# Fitting a minibinder to a winged helix-turn-helix regulator

The surface this binder covers is mostly helical, with leucines and aromatic rings lying among charged side chains. It belongs to a winged helix-turn-helix transcriptional regulator from a Leptospiraceae bacterium.

Target sequence: MRPKRTDLSEGELDEVFHALADGTRRKMLQMMAAGPCRVGDFTEQFSITAPAISRHLRVLERSGLIRRTVTGRNHQISLRPNALLGIDQWLRQYSAFWEGNLDSLEKYVLKKKNTRK

The binder has 86 residues and three helices, and it starts as: NKDKKKWKKLKKAFLRNQKIYQRARQAYASAKSSGSSSSEVGSALAAFILALIDLLTAIYDIAKFVVDIIDGDDDDVEEVVKFFLR

Computed backbone of the complex, before any changes:
């Protein structure tokens, strides 16, 4: 047995963050948390084309967040949570940073509204 | 004004989801360590994953707000999130 569940390399973390940056992909993962899905489930939910869904699925597969299982002509898409659990490690490390910096971020962002180069 | 109202809403959502995430993570850890049934562990894991995704969504929503205010583009959003996670 190989105990390397939630440890991600820097490159693997970058792939996971890239996959999670898109809101549609995050909602797709939420659907898969309830159980395996098919491409048709996503096309119905998001009212987008099958090629567009396939593009999202390729990004999610590359990041290690999902697994595709083929049974005959059926493609079952299921969640692989290990990469998300690797993100949990980083979120725990920086939770105090987020809490302590929200007010500072507000002041900075509102002062910088019209001055970005 | 409108930007200050939006920021307050995003901050509130982040703080709420952070609490939900912390509770879900603890519940999953407890189910694992207590030898709970595979069904109970699986349910706790699903709830933890959902809470983690909701927290990340709140973080990305804040990052989008920041990028929008500084007149950046969509690629900047991912970099802002990475900054906050590193």
């Amino acid at each position: 047995m190989r105990p390397k569940r939630t440890d991600l390399s820097e490159g693997e973390l970058d792939e996971v963050f890239h996959a999670l940056a898109d809101g549609t992909r995050r909602k797709m993962l939420q659907m898969m948390a309830a159980g395996p899905c098919r491409v048709g489930d996503f096309t119905e939910q998001f009212s987008i084309t099958a090629p567009a869904i396939s593009r999202h699925l390729r990004v999610l597969e590359r990041s290690g967040l999902i697994r595709r299982t083929v049974t005959g002509r059926n493609h079952q898409i299921s969640l692989r949570p290990n990469a998300l659990l690797g993100i949990d490690q980083w979120l725990r490390q920086y939770s105090a940073f987020w809490e302590g910096n929200l007010d500072s971020l507000e002041k900075y962002v509102l002062k910088k509204k019209n001055t970005r180069k | 004004n409108k930007d200050k109202k939006k920021w307050k809403k995003l901050k509130k959502a982040f703080l709420r989801n952070q609490k939900i995430y912390q509770r879900a993570r603890q519940a999953y850890a407890s189910a694992k360590s207590s030898g709970s049934s595979s069904s109970e562990v699986g349910s706790a894991l699903a709830a933890f994953i959902l809470a983690l995704i909701d927290l990340l969504t709140a973080i990305y929503d804040i990052a989008k707000f920041v990028v929008d205010i500084i007149d950046g583009d969509d690629d900047d959003v991912e970099e802002v999130v990475k900054f906050f996670l590193r």

None of these binders has been made or assayed, so every structure and binding effect is computed. Each candidate adds mutations to the working design, the best one so far, and is compared with it. Because mutations arrive together, their individual effects can only be inferred.

## The binder's central helix and its neighbors

With Q18→R, I49→F and K82→H, would the binder hold the target more firmly? Yes, it is predicted to, and this becomes the working design. On helix 2, I49 touches target A33 and L84, while the larger F49 spreads across target L79, P81, L84 and L85, a nonpolar patch that plausibly suits a ring. On helix 1, R18 turns simple contact with target E99 into a salt bridge. On helix 3, H82 trades a salt bridge to target D14 for a hydrogen bond.

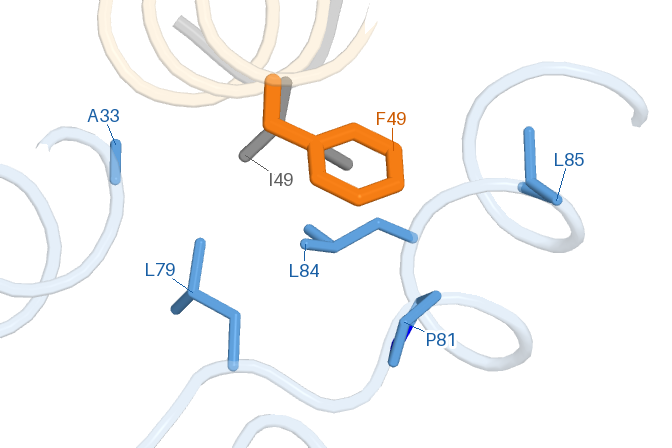
I49→F is shown with the old side chain in gray, the new one in orange, and target A33, L79, P81, L84 and L85 in blue. Here and below, any dashes link polar atoms that lie close in one sampled model; only those that persist from model to model count as bonds in the text.

Is binding worse or better with I53→Y and L55→M? Far worse, by prediction. On helix 2, I53 rests against target L29, whereas tyrosine reaches target F17, L20 and A21 and hydrogen-bonds to R26. Binder residue 55 moves from target W98 to L91. The whole binder shifts and its F49 loses part of its patch, suggesting that the new side chains do not fit the earlier arrangement.

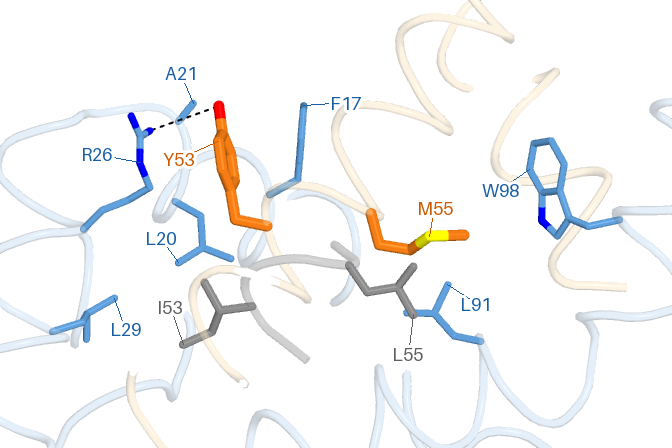
I53→Y and L55→M appear with target F17, R26, L29, L91 and W98.

What would you expect from R25→Y, L52→D, I59→V and F84→H? Expect much weaker binding. Binder D52 puts a charge against target L84 where leucine offers a nonpolar partner, probably a costly exchange. On helix 3, H84 leaves target N101, L102 and L105 for Y94 and F97. Binder Y25 stays beside target R92 without the like charge, and V59 shifts from target F17 to W98.

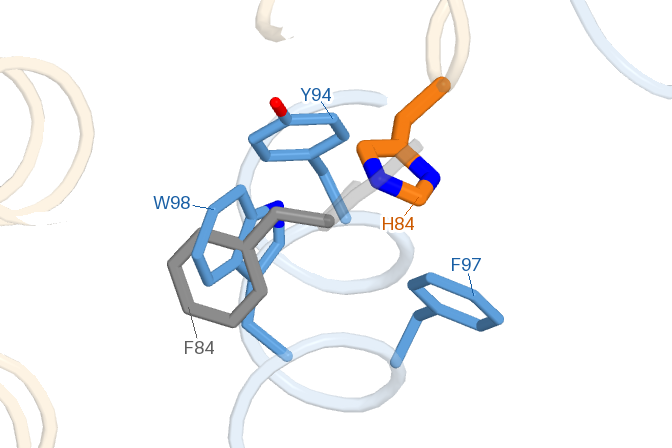
F84→H is shown near target Y94, F97 and W98, with the old binder laid onto the new pose.

Could D54→H, I59→L and Y60→F give a tighter hold? No, the modelled hold is looser. Along helix 2, H54 still touches target Q30 but loses aspartate's hydrogen bond, and L59 leaves target F17 to graze W98. Binder F60 keeps target F17 and A21 and adds L20, so the other two mutations look the likelier causes.

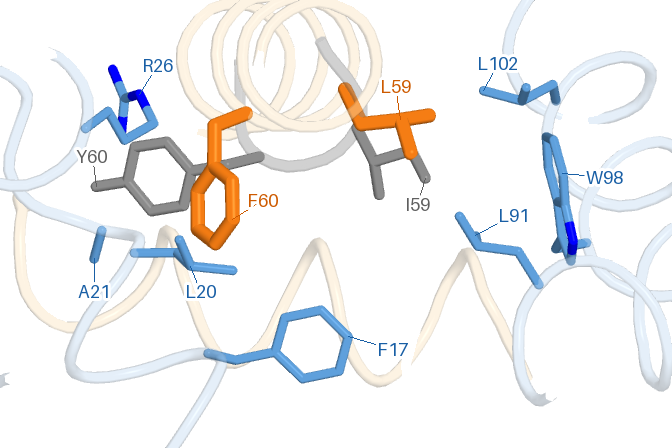
Y60→F and I59→L are drawn with target F17, L20, A21 and W98.

## The flanking helices

You need a binder at least as good as the working design: does K12→R with E78→L clear that bar? Yes, its predicted binding surpasses it, and both mutations are kept. Binder residue 12, on helix 1, has no lasting target contact either way. On helix 3, E78 sits against target D14, acid beside acid. Leucine keeps the contact without the charge, which probably relieves repulsion.

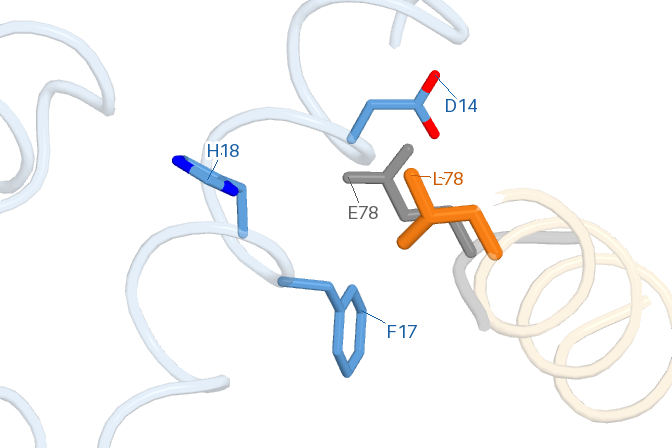
E78→L is shown beside target D14, F17 and H18.

Would W7→Y and Y21→W, both on helix 1, make the grip firmer? No, the computed grip is about the same, and the working design stands. Binder W21 retains the hydrogen bond to target D88 and adds packing against L91, R92 and W98. Binder Y7 gives up tryptophan's hydrogen bond to target E106 for one to the L102 backbone. A gain and a loss may cancel, or neither may matter much.

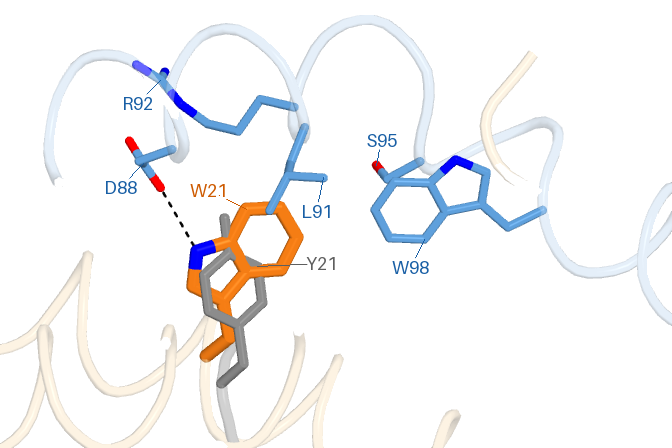
Y21→W appears with target D88, L91, R92, S95 and W98.

Do K11→R, Y21→W, L78→N and F84→I make binding worse or better? Better, in the prediction, and all four carry forward. Binder W21 again adds broad packing, now with W7 retained. Binder residue 11 switches its salt bridge from target E106 to D103, and N78 remains an uncharged neighbor of target D14. Binder I84 loses target W98 but keeps L102, L105 and a backbone hydrogen bond to N101, so a ring seems dispensable there.

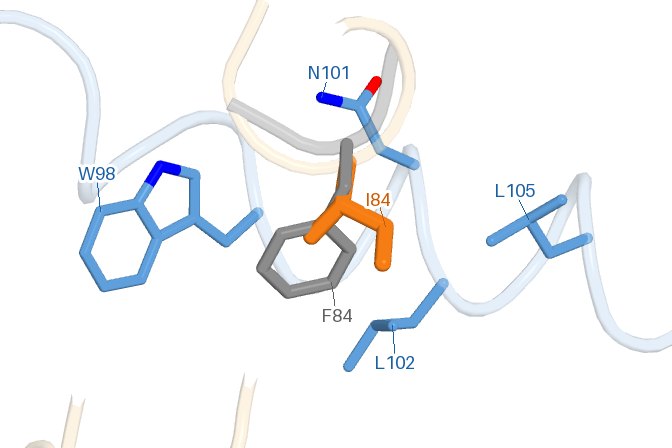
F84→I is drawn among target W98, N101, L102 and L105.

What should happen with W7→F, N78→L and V81→I? Expect roughly unchanged binding, so none is adopted. The smaller binder F7 loses target L102 but still meets L105 and E106. On helix 3, residues 78 and 81 keep their respective partners, target D14 and F17. Leucine and asparagine both seem acceptable at 78, consistent with removal of the acid being what matters.

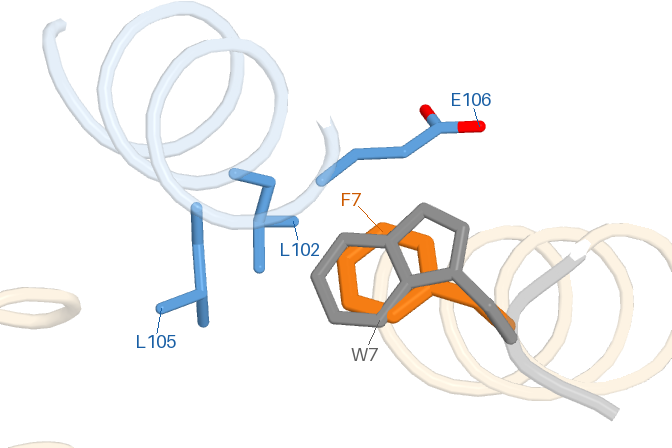
W7→F is shown against target L102, L105 and E106.

## The nonpolar core and its rim

Could N1→S, L50→A and T57→I tighten the hold? Yes, a tighter hold is predicted, and this candidate becomes the working design. On helix 2, I57 keeps threonine's contact with target R26 and adds Q30; the carbon stems of these polar residues can suit a nonpolar partner. Binder A50 withdraws from target Q30 and only brushes A33, while Y60 gains target L20 and R26, perhaps because the helix settles differently. Binder residue 1 makes no steady contact before or after.

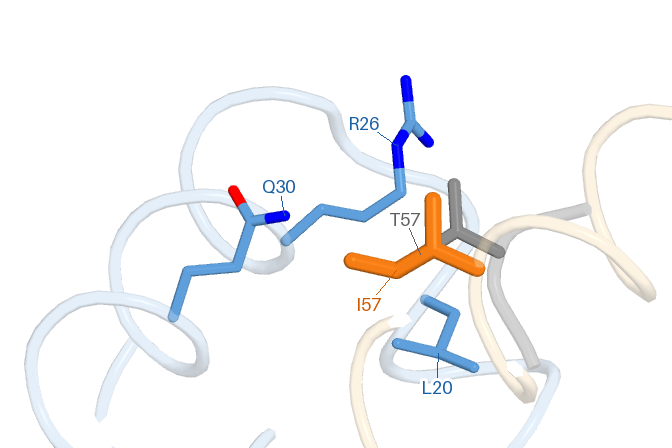
T57→I appears with target L20, R26 and Q30.

Does a candidate with L15→M, R25→K and F49→L at least match the working design? No, its computed binding falls short. Binder L49 retains target P81 and L84 but misses target L85, which phenylalanine reaches. On helix 1, M15 loses target L102, while K25 preserves the salt bridge to target D88. Reduced nonpolar packing is a reasonable explanation.

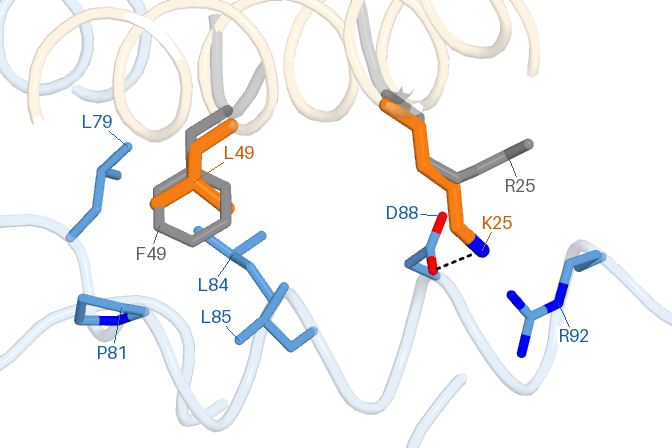
F49→L and R25→K are drawn with target P81, L84, L85, D88 and R92.

Would the binder hold on more firmly with I69→F and L85→Y? No, far less firmly, according to the model. Binder L85, at the end of helix 3, nestles against target W90, L91 and W98, and its backbone hydrogen-bonds to W98. Tyrosine touches only target W90 and Y94, suggesting that it is too bulky for that seat. On helix 2, F69 keeps target V109 but loses the backbone hydrogen bond to R116.

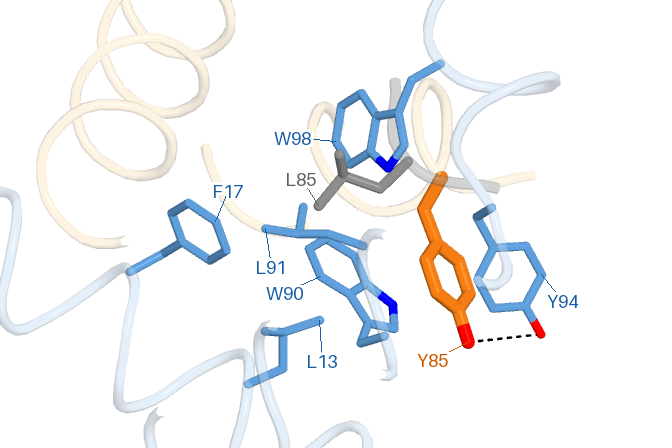
The binder's L85→Y is shown among target W90, L91, Y94 and W98.

Is binding worse or better after A46→S, A50→I and I84→V? It is predicted to be worse. On helix 2, two alanines that scarcely reach target A33 become more engaged: S46 hydrogen-bonds to its backbone, and I50 lies against target A33 and A34. The shorter binder V84, however, loses target L105. That loss may outweigh the additions, as extra contacts need not mean extra affinity.

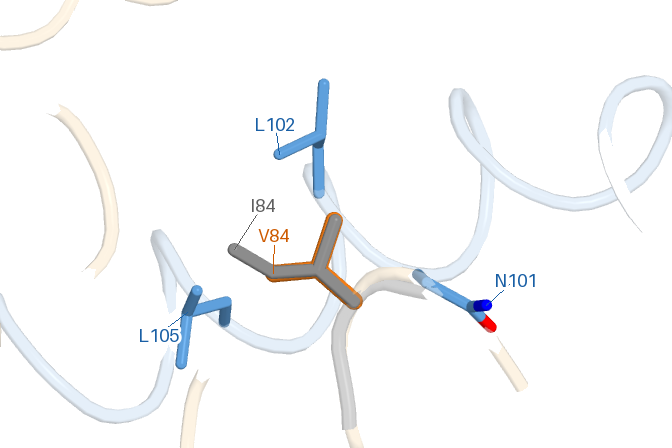
I84→V appears beside target N101, L102 and L105.

What would you expect of F49→Y, A50→V, I69→V and L85→F? Much weaker binding is the prediction. Binder Y49 slips off target P81 and L85 toward A33 and L79, perhaps because its hydroxyl suits the patch poorly. Binder V50 meets target A33, and V69 loses the backbone bond to target R116. Binder F85 keeps leucine's packing partners but, like tyrosine, lacks the backbone bond to target W98.

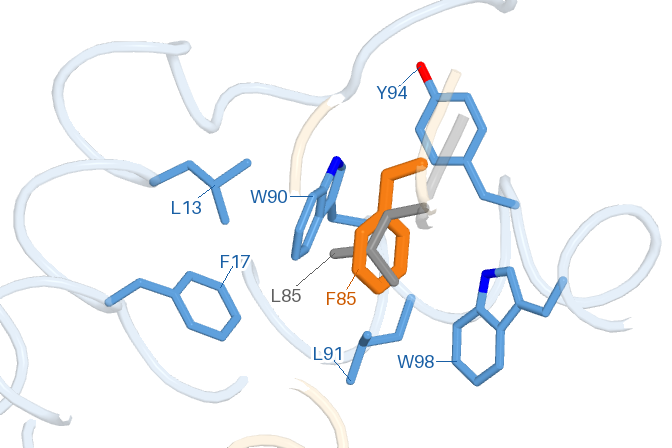
The binder's L85→F is drawn with target W90, L91, Y94 and W98.

## Along the face of helix 2

Could F49→Y, I53→V and L56→N give a tighter hold? No, the modelled hold is far looser. Binder Y49 again misses target L85, and V53 only skims target L29 and Q30, where isoleucine sits against L29 and L79. Binder L56 lies against target F17 and I87; asparagine puts a polar amide against F17 and L20 instead, probably shedding water without gaining a hydrogen-bond partner.

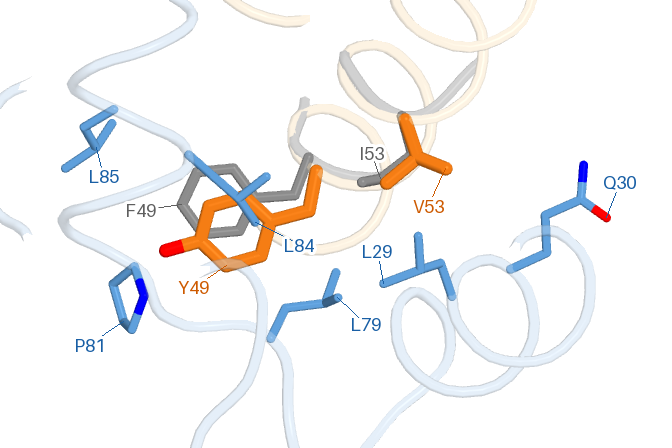
F49→Y and I53→V are shown with target L29, Q30, L79, P81, L84 and L85.

If the working design is the bar, do F49→I, N78→P and H82→R clear it? No, predicted binding falls far short. Binder I49 loses target P81 and L85. The binder shifts, with P78 moving from target D14 to N101 and L105, and R82 losing histidine's hold on target E10 and D14. Proline cannot donate a backbone hydrogen bond and may distort helix 3.

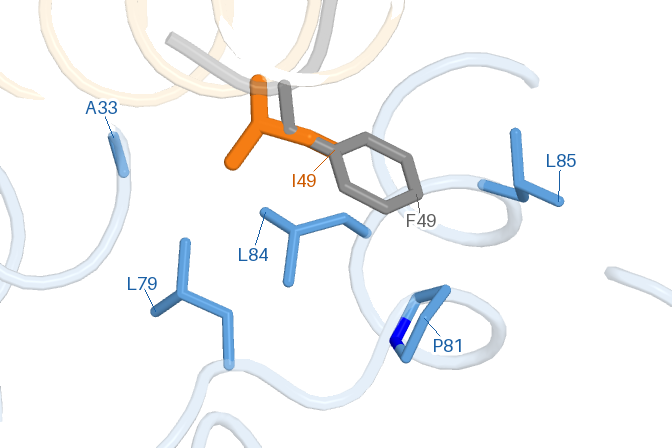
F49→I appears with target A33, L79, P81, L84 and L85.

With F14→L, L55→K, L56→D and Y60→I, would the grip be firmer? No, it is computed to be much weaker, and the binder moves on the target. Binder L14 and K55 both lose target W98, though the lysine forms a salt bridge with D88. Binder D56 leaves target F17 and I87 to sit beside that same acid, and I60 loses target L20, A21 and R26. Placing charges in a nonpolar face probably contributes to the decline.

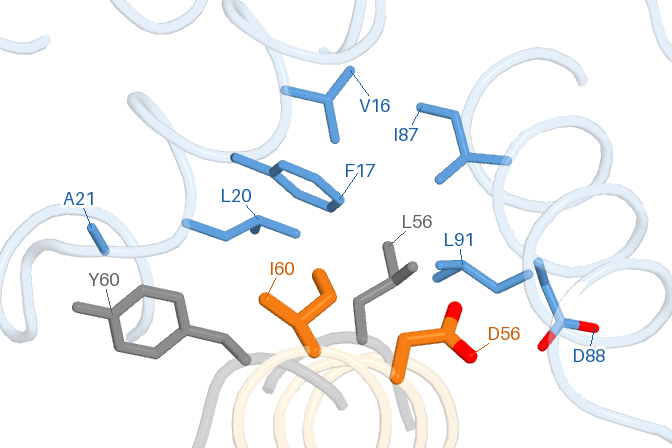
Y60→I and L56→D are drawn with target F17, L20, I87, D88 and L91.

Is binding worse or better with Y60→P, V66→A and D68→K? Worse, the model predicts. Of tyrosine's partners, binder P60 keeps only target F17, and it may also strain helix 2. Binder A66 loses target V109, while K68 gives up aspartate's faint contact with target R116. Lost packing and helix strain are both plausible causes.

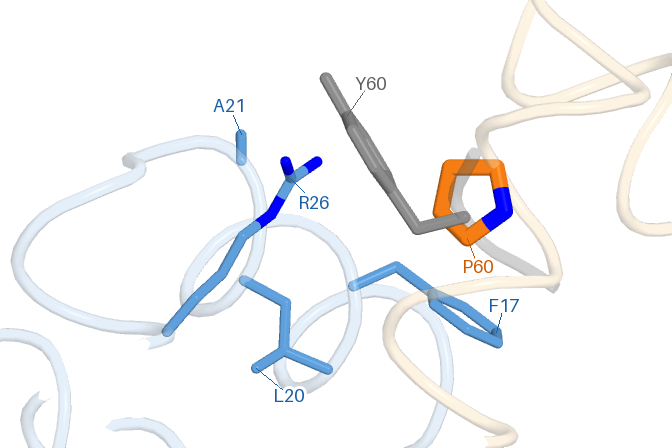
Y60→P is shown beside target F17, L20, A21 and R26.

## The whole interface

The best design overall is the candidate that introduces N1→S, L50→A and T57→I, and its predicted binding is far better than the starting design's. It also carries K11→R, K12→R, Q18→R, Y21→W, I49→F, E78→N, K82→H and F84→I.

Final sequence: SKDKKKWKKLRRAFLRNRKIWQRARQAYASAKSSGSSSSEVGSALAAFFAALIDLLIAIYDIAKFVVDIIDGDDDDVNEVVHFILR

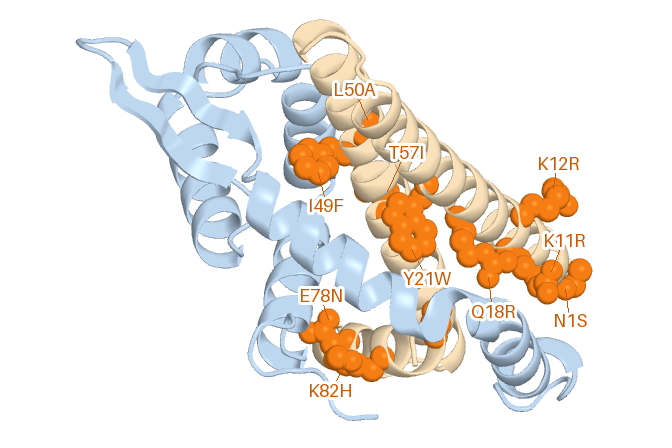
The final complex shows the target in pale blue and the binder in pale orange, with side chains that differ from the start as orange spheres.

The predictions favor a nonpolar face on binder helix 2: phenylalanine at 49 against target P81, L84 and L85, aliphatic side chains at 52, 53, 55, 56, 57 and 59, and an aromatic ring at 60 near target F17. On helix 3, they favor isoleucine at 84 against target L102 and L105, leucine at 85 beside target W90 and W98, and an uncharged residue at 78 next to target D14. On helix 1, they favor tryptophan at 21, which both packs and hydrogen-bonds, with arginines at 11 and 18 facing target D103 and E99.

Predicted binding is poorer in candidates that put charged or polar groups at binder positions 52, 55 or 56, rings at 53 or 85, or prolines within helices, and in those that replace F49 or shorten I84. Each of these preferences rests on mutations made in groups, so those that recur, especially phenylalanine at 49, are the best supported.